Student: The target is a Dabb family protein from Labrys: MIRHCVFLQFRNDIAEETIDELLADFALMKNIVPGLSAVVAGRNDSREGLDRGFRHGFIMDFDNEAAREAYLSHPARAALAERLLPCLDSGLDGVMVADFTL

The starting nanobody, numbered sequentially along its chain, is: QVQLVESGGGLVQPGGRLRLSCAASGFTSSSYLTQWYRQSPGTERELVAAILPGLGYIDYGDSVKGRFTISRDNAKTTVYLEMNSLKPEDTATYYCSAIRSYDEYWGRGTQVTVSS

Here is the predicted structure of the unmutated complex.
Amino acid sequence: MIRHCVFLQFRNDIAEETIDELLADFALMKNIVPGLSAVVAGRNDSREGLDRGFRHGFIMDFDNEAAREAYLSHPARAALAERLLPCLDSGLDGVMVADFTL
Amino acid sequence: QVQLVESGGGLVQPGGRLRLSCAASGFTSSSYLTQWYRQSPGTERELVAAILPGLGYIDYGDSVKGRFTISRDNAKTTVYLEMNSLKPEDTATYYCSAIRSYDEYWGRGTQVTVSS
């Protein structure tokens, strides 16, 4: 199993409703990509003061590497990425990704 | 509360056409995955079509590809299933479902009968 963790820093002028819509669409990828078995998306609610401005994110669990590749190459994911990128602070500097094999 | 209402079912001759509607109400967002399923007596429920317009996602079951078209009226939150070249094996109860985040909603179904 592969756990794909994505942390996001949105520009200050992006409405919370817009962020919520994007995260809900990322959650719907579970119903589109075979082998994407779980999605959790939402706000970073850590109280430790260590979020570095990354106040939102999502976590995806893939059954195997083939499922992760199917997601990364999926046209619906590409469409989401096109909507997401303009909303990020400083483009791709507003994305942090960590993948763990479990 | 979220509600899905199917309409447009009926009796039609082989080779005919029908248009099913799934009217959604109670959603706070227009971003939800809508699916059509069908079921005949004694069979398992079968995916017919799915749409999520915001992501450009449309999918069809193999048995209906090229004959059925799914679409959504963004202004009215209604999803349509255009059914052409209907066959007796398309006879079933057709159900609309919608998924938002982790919640799944179902309509009560509409009957389609294809017979001479």

Tutor: All structures and binding outcomes here are predictions, with no measured affinities behind them.

Student: The first trial is S31->F, in the binder's CDR1. That serine hydrogen-bonds to D25, on a target helix. What happens?

Tutor: The design ranks far worse, and no reliable binding arrangement emerges. Phenylalanine cannot donate that hydrogen bond, and its ring is probably too bulky for the spot.

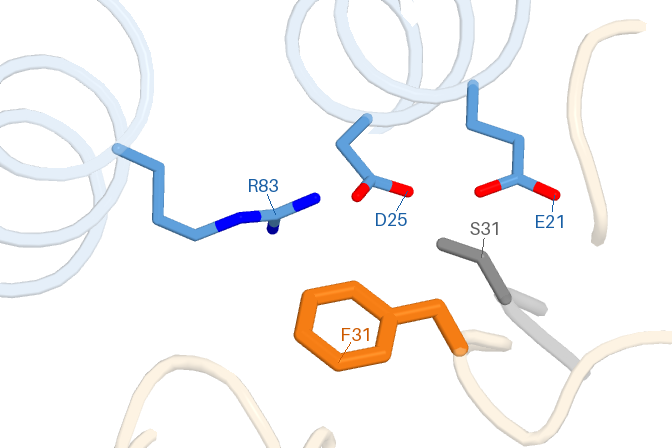
S31->F near target E21, D25 and R83, with the old side chain gray, the new one orange and target residues blue. These views use one predicted model apiece and draw its polar contacts as dashes; the text goes by what most predictions agree on, which may be fewer bonds.

Student: What about G54->Y in CDR2? The glycine only grazes the target's R83.

Tutor: The predicted effect is strongly negative. The binder can no longer be placed with confidence, so the reason is a guess: there may be little room for a ring here.

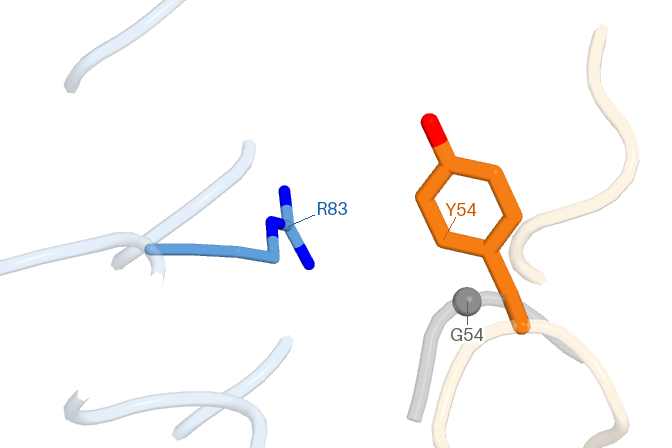
G54->Y beside target R83.

Student: And G54->S, at that same light contact with R83?

Tutor: It ranks better and becomes the working design. The serine hydrogen-bonds to target D25, while its backbone bonds to R83. A small hydroxyl side chain seems to reach the carboxylate without crowding it.

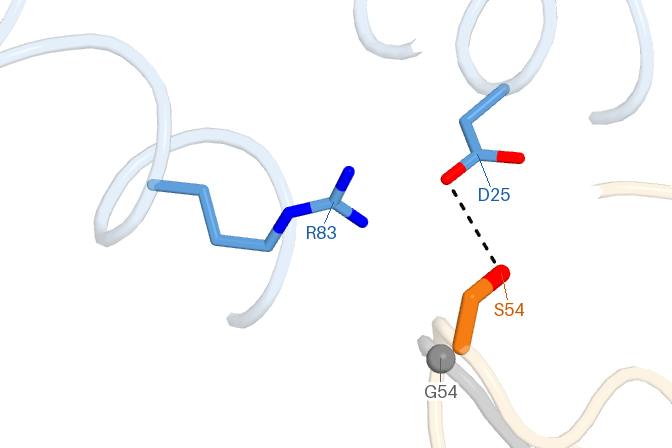
G54->S with target D25 and R83.

Student: Next is Y32->F/L33->I/L52->W. In CDR1, Y32 brushes target L28, and L33 rests against L28 and N31. In CDR2, L52 also leans on L28.

Tutor: Together they are predicted to destabilize the complex greatly, leaving no trustworthy pose. Tryptophan might overcrowd L28, but no single replacement can be blamed.

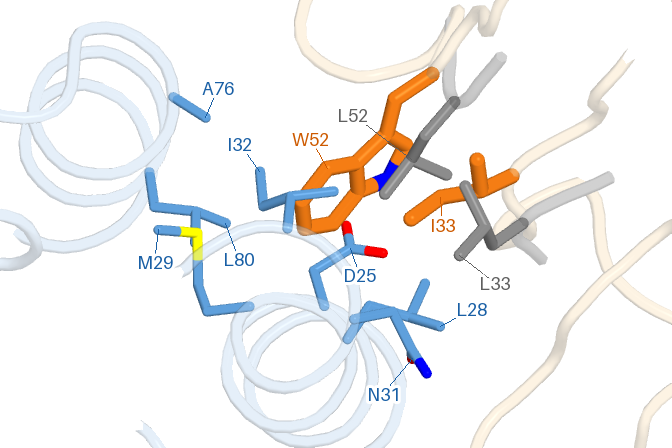
L52->W and L33->I amid target L28, N31, I32 and their neighbors.

Student: How does L52->I/R100->Y/S101->A fare? Binder L52 contacts target L28. In CDR3, R100 forms a salt bridge with target E21, and S101 skims A24, A27 and L28.

Tutor: The predicted effect is positive, and all three enter the working design. I52 still lies against L28, while Y100 and A101 have no lasting contact with the target. Binder S29 also loses a hydrogen bond to E21, and binder I99 loses touch with L28. These contacts don't explain the gain, and the credit can't be divided, but the salt bridge is evidently dispensable in this combination.

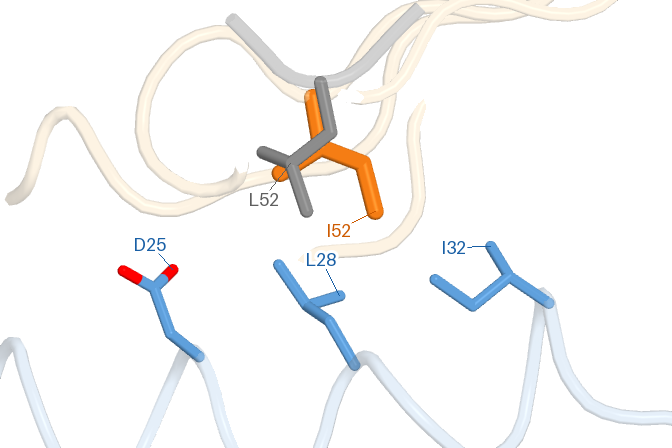
L52->I with target D25, L28 and I32.

Student: Now S31->D/L55->S/I99->V. S31 bonds to target D25, L55 in CDR2 nestles against D25, A76 and L80, and I99 in CDR3 meets N31.

Tutor: This ranks far worse, with no dependable model of the complex. Aspartate could repel D25, and serine and valine both offer less nonpolar surface than the residues they replace. The trial doesn't separate these possibilities.

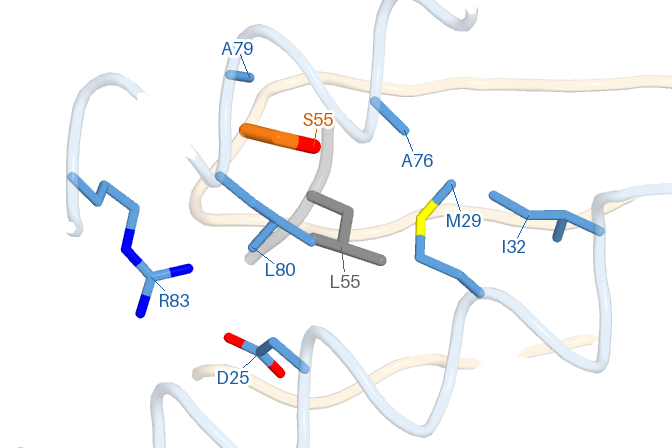
L55->S facing target D25, A76, L80 and nearby residues.

Student: What does L55->W do alone, given the leucine's contacts with target D25, A76 and L80?

Tutor: It is predicted to destabilize the complex severely, and the binding geometry becomes uncertain. Leucine sits between helical stretches of the target, in a space that may be unable to take a broad, rigid indole.

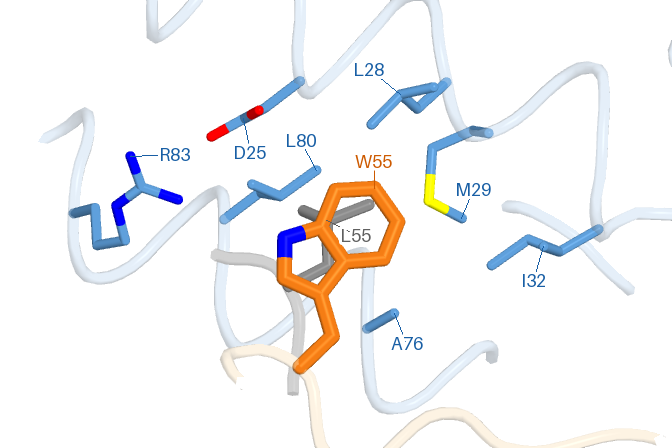
L55->W among target D25, L28, M29, I32, A76, L80 and R83.

Student: Then comes Y57->I in CDR2, where the tyrosine lies against the target's I32.

Tutor: The predicted effect is large and negative. Isoleucine keeps I32 and adds A76, while binder I99 loses its contact with N31. The contacts alone hardly explain so big a drop. Perhaps the flat ring covers this surface in a way that a short, branched chain cannot.

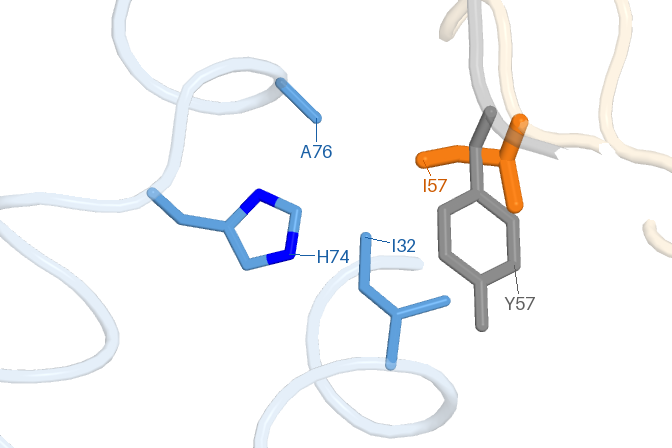
Y57->I with target I32, H74 and A76.

Student: What of Y32->M/S54->N/I99->M? Y32 grazes target L28, S54 bonds to D25 and through its backbone to R83, and I99 contacts N31.

Tutor: The ranking is essentially unchanged, so the working design keeps its residues. N54 preserves the serine's bonds, presses against D25 and also bonds to E21. M32 brushes L28, and M99 only skims L28 and N31. Binder S30 gains a hydrogen bond to E21, and S31 one to the D25 backbone. Weaker packing at 99 might offset the added bonds, or those bonds may be worth little in competition with water.

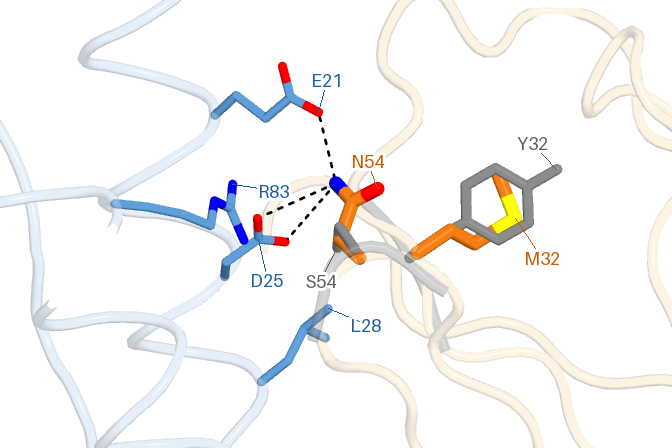
S54->N and Y32->M near target E21, D25, L28 and R83.

Student: Suppose the serine that bonds to target D25 and R83 reverts, with S54->G?

Tutor: That ranks worse. The backbone bond to R83 survives and binder L55 picks up target M29, but the bond to D25 disappears. This suggests that serine's advantage over glycine comes from its hydroxyl.

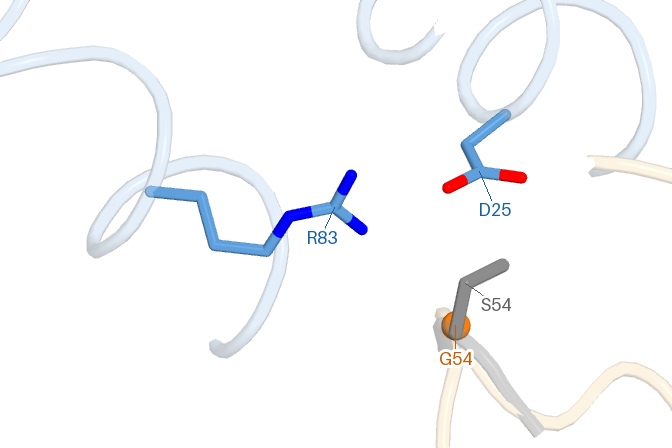
S54->G with target D25 and R83.

Student: And S31->D by itself, replacing the other serine that bonds to target D25?

Tutor: A large destabilization is predicted. The aspartate makes only glancing contact with D25 and L28. It likely pays twice, by losing a hydrogen bond and by bringing two negative charges together. This replacement alone could account for the drop with S31->D/L55->S/I99->V, so that trial says little about the other two.

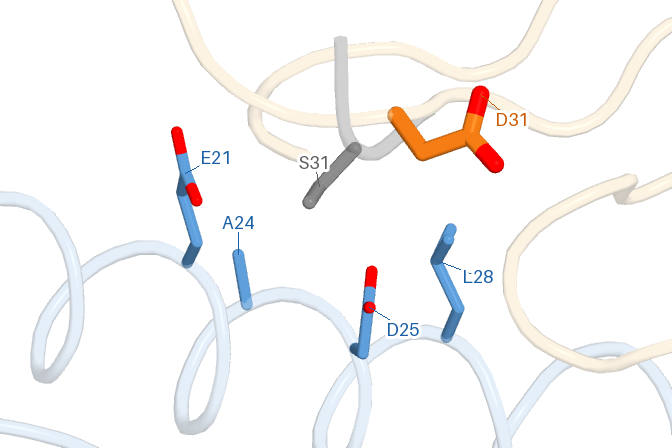
S31->D near target E21, A24, D25 and L28.

Student: How about S31->G, at the same hydrogen bond to D25?

Tutor: The predicted effect is negative, though less so than with aspartate or phenylalanine. Glycine just brushes target D25 and L28. A reading that fits all three is that losing the hydroxyl costs something, and adding bulk or negative charge costs more.

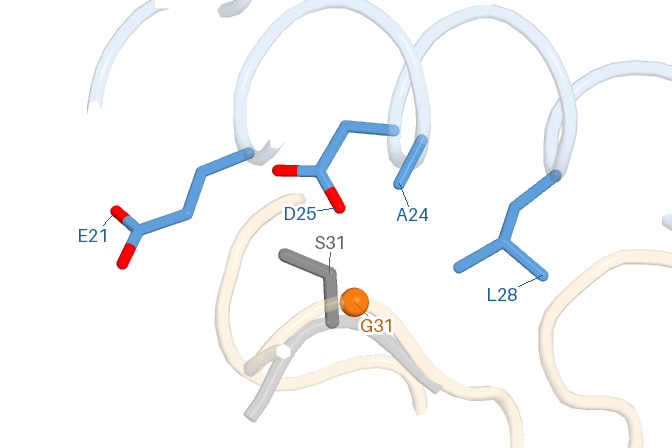
S31->G near target E21, A24, D25 and L28.

Student: The next trial is S54->Y. The serine again starts with its bonds to target D25 and R83.

Tutor: It ranks far worse, as tyrosine did here before. Y54 does hydrogen-bond to D25, and lies against D25 and R83. Elsewhere, binder S29 bonds to E21, I99 reaches L28 and Y102 bonds to the A24 backbone. However, the backbone bond to R83 is gone, and binder L55 loses D25. The ring probably nudges CDR2 out of place, so a donor helps only if it fits.

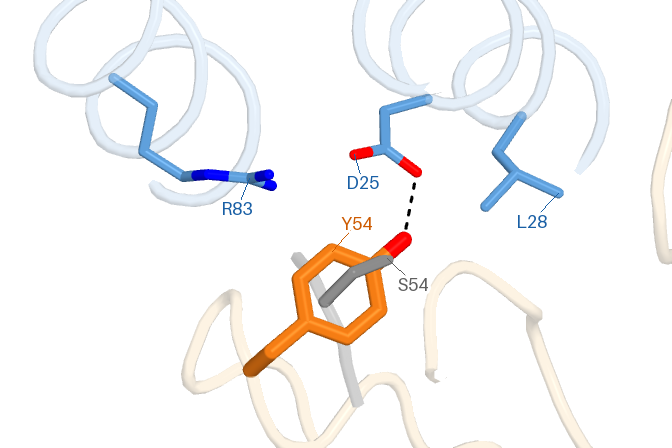
S54->Y with target D25, L28 and R83.

Student: What happens with I99->L, where the isoleucine touches target N31?

Tutor: The predicted effect is about neutral, and isoleucine is retained. Leucine settles against L28 instead, and binder S29 comes up against E21. Position 99 seems to accept similar nonpolar shapes that trade one neighbor for another.

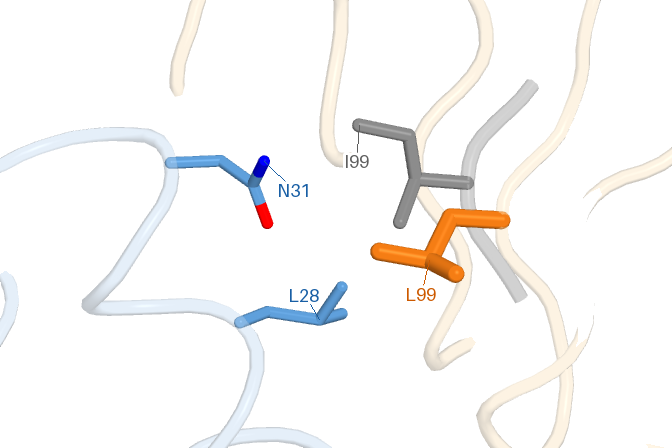
I99->L with target L28 and N31.

Student: Consider Y32->R/S54->D/Y102->I. Y32 skims target L28, and S54 bonds to D25 and R83. Y102, in CDR3, rests on A27 and hydrogen-bonds to the backbone of A41, in a target strand.

Tutor: The set is predicted to destabilize the complex substantially. R32 still only grazes L28, D54 loses both bonds and keeps just a faint contact with R83, and I102 has no persistent partner, although I99 gains L28. Repulsion between binder D54 and target D25 is plausible, as is a cost for removing Y102's ring and hydroxyl. Neither is isolated here.

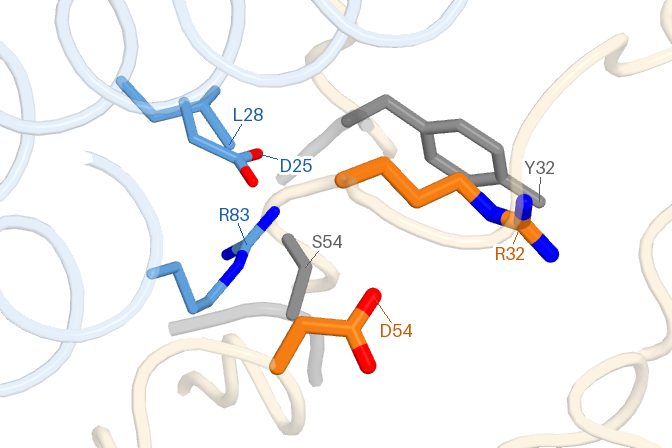
S54->D and Y32->R near target D25, L28 and R83.

Student: And S30->D in CDR1? That serine makes only slight contact with the target's E21.

Tutor: It ranks better and joins the working design. D30 itself has no sustained contact with the target. Around it, binder S29 settles against E21, I99 exchanges N31 for L28, and Y102 bonds to the A24 backbone. The benefit may be indirect, through the shape of the loop, but similar shifts accompanied S54->Y, so the contacts leave it unexplained.

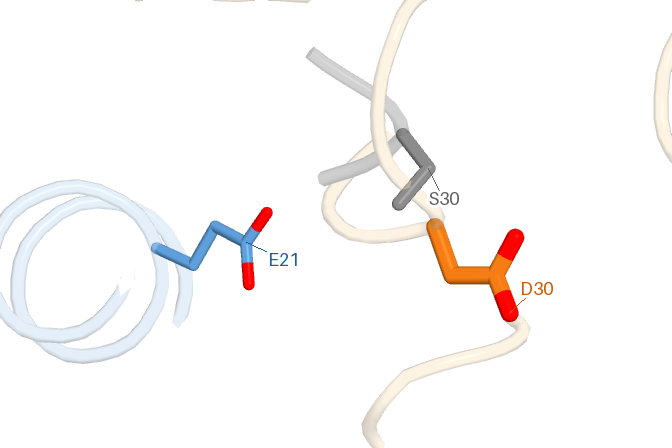
S30->D beside target E21.

Student: Which design comes out best overall?

Tutor: The one carrying S30->D/L52->I/G54->S/R100->Y/S101->A. It ranks far better than the start, and its interface is confidently predicted.

Its sequence is: QVQLVESGGGLVQPGGRLRLSCAASGFTSDSYLTQWYRQSPGTERELVAAIIPSLGYIDYGDSVKGRFTISRDNAKTTVYLEMNSLKPEDTATYYCSAIYAYDEYWGRGTQVTVSS

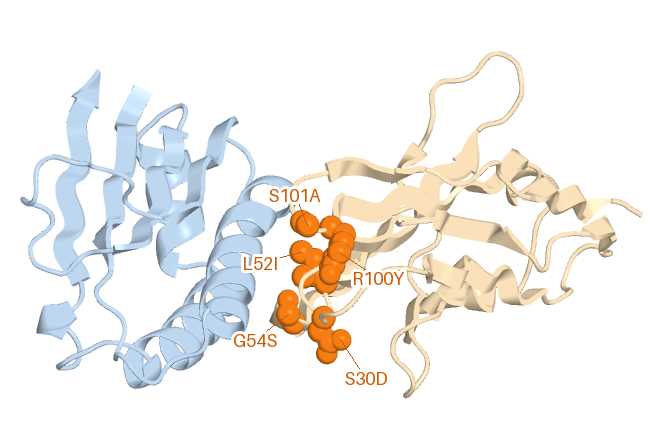
The final complex, with the target pale blue, the binder pale orange and side chains that differ from the start as orange spheres.

Student: So what does this target want from a binder?

Tutor: The predictions favor small, neutral hydrogen-bond donors around target D25. Serines at binder 31 and 54 both bond to it, with S31 also reaching the E21 backbone and the backbone of S54 holding R83. Asparagine at 54 is tolerated, at least in combination.

Beside that polar center, they favor medium-sized nonpolar side chains: I52 and isoleucine or leucine at 99 against target L28, L33 against N31, and L55 against D25 and L80. Tyrosine is preferred to isoleucine at 57, where it covers target I32 and H74. Y102, against A24 and A27, looks worth keeping, though it is never replaced alone. Aspartate is favored at 30, without a direct contact, and the salt bridge from 100 appears optional.

They argue against large rings at 31, 54 and 55, against glycine in place of either key serine, and against negative charge facing D25, clearly at 31 and possibly at 54. Extra contacts are not expected to help when they come at the cost of that close fit.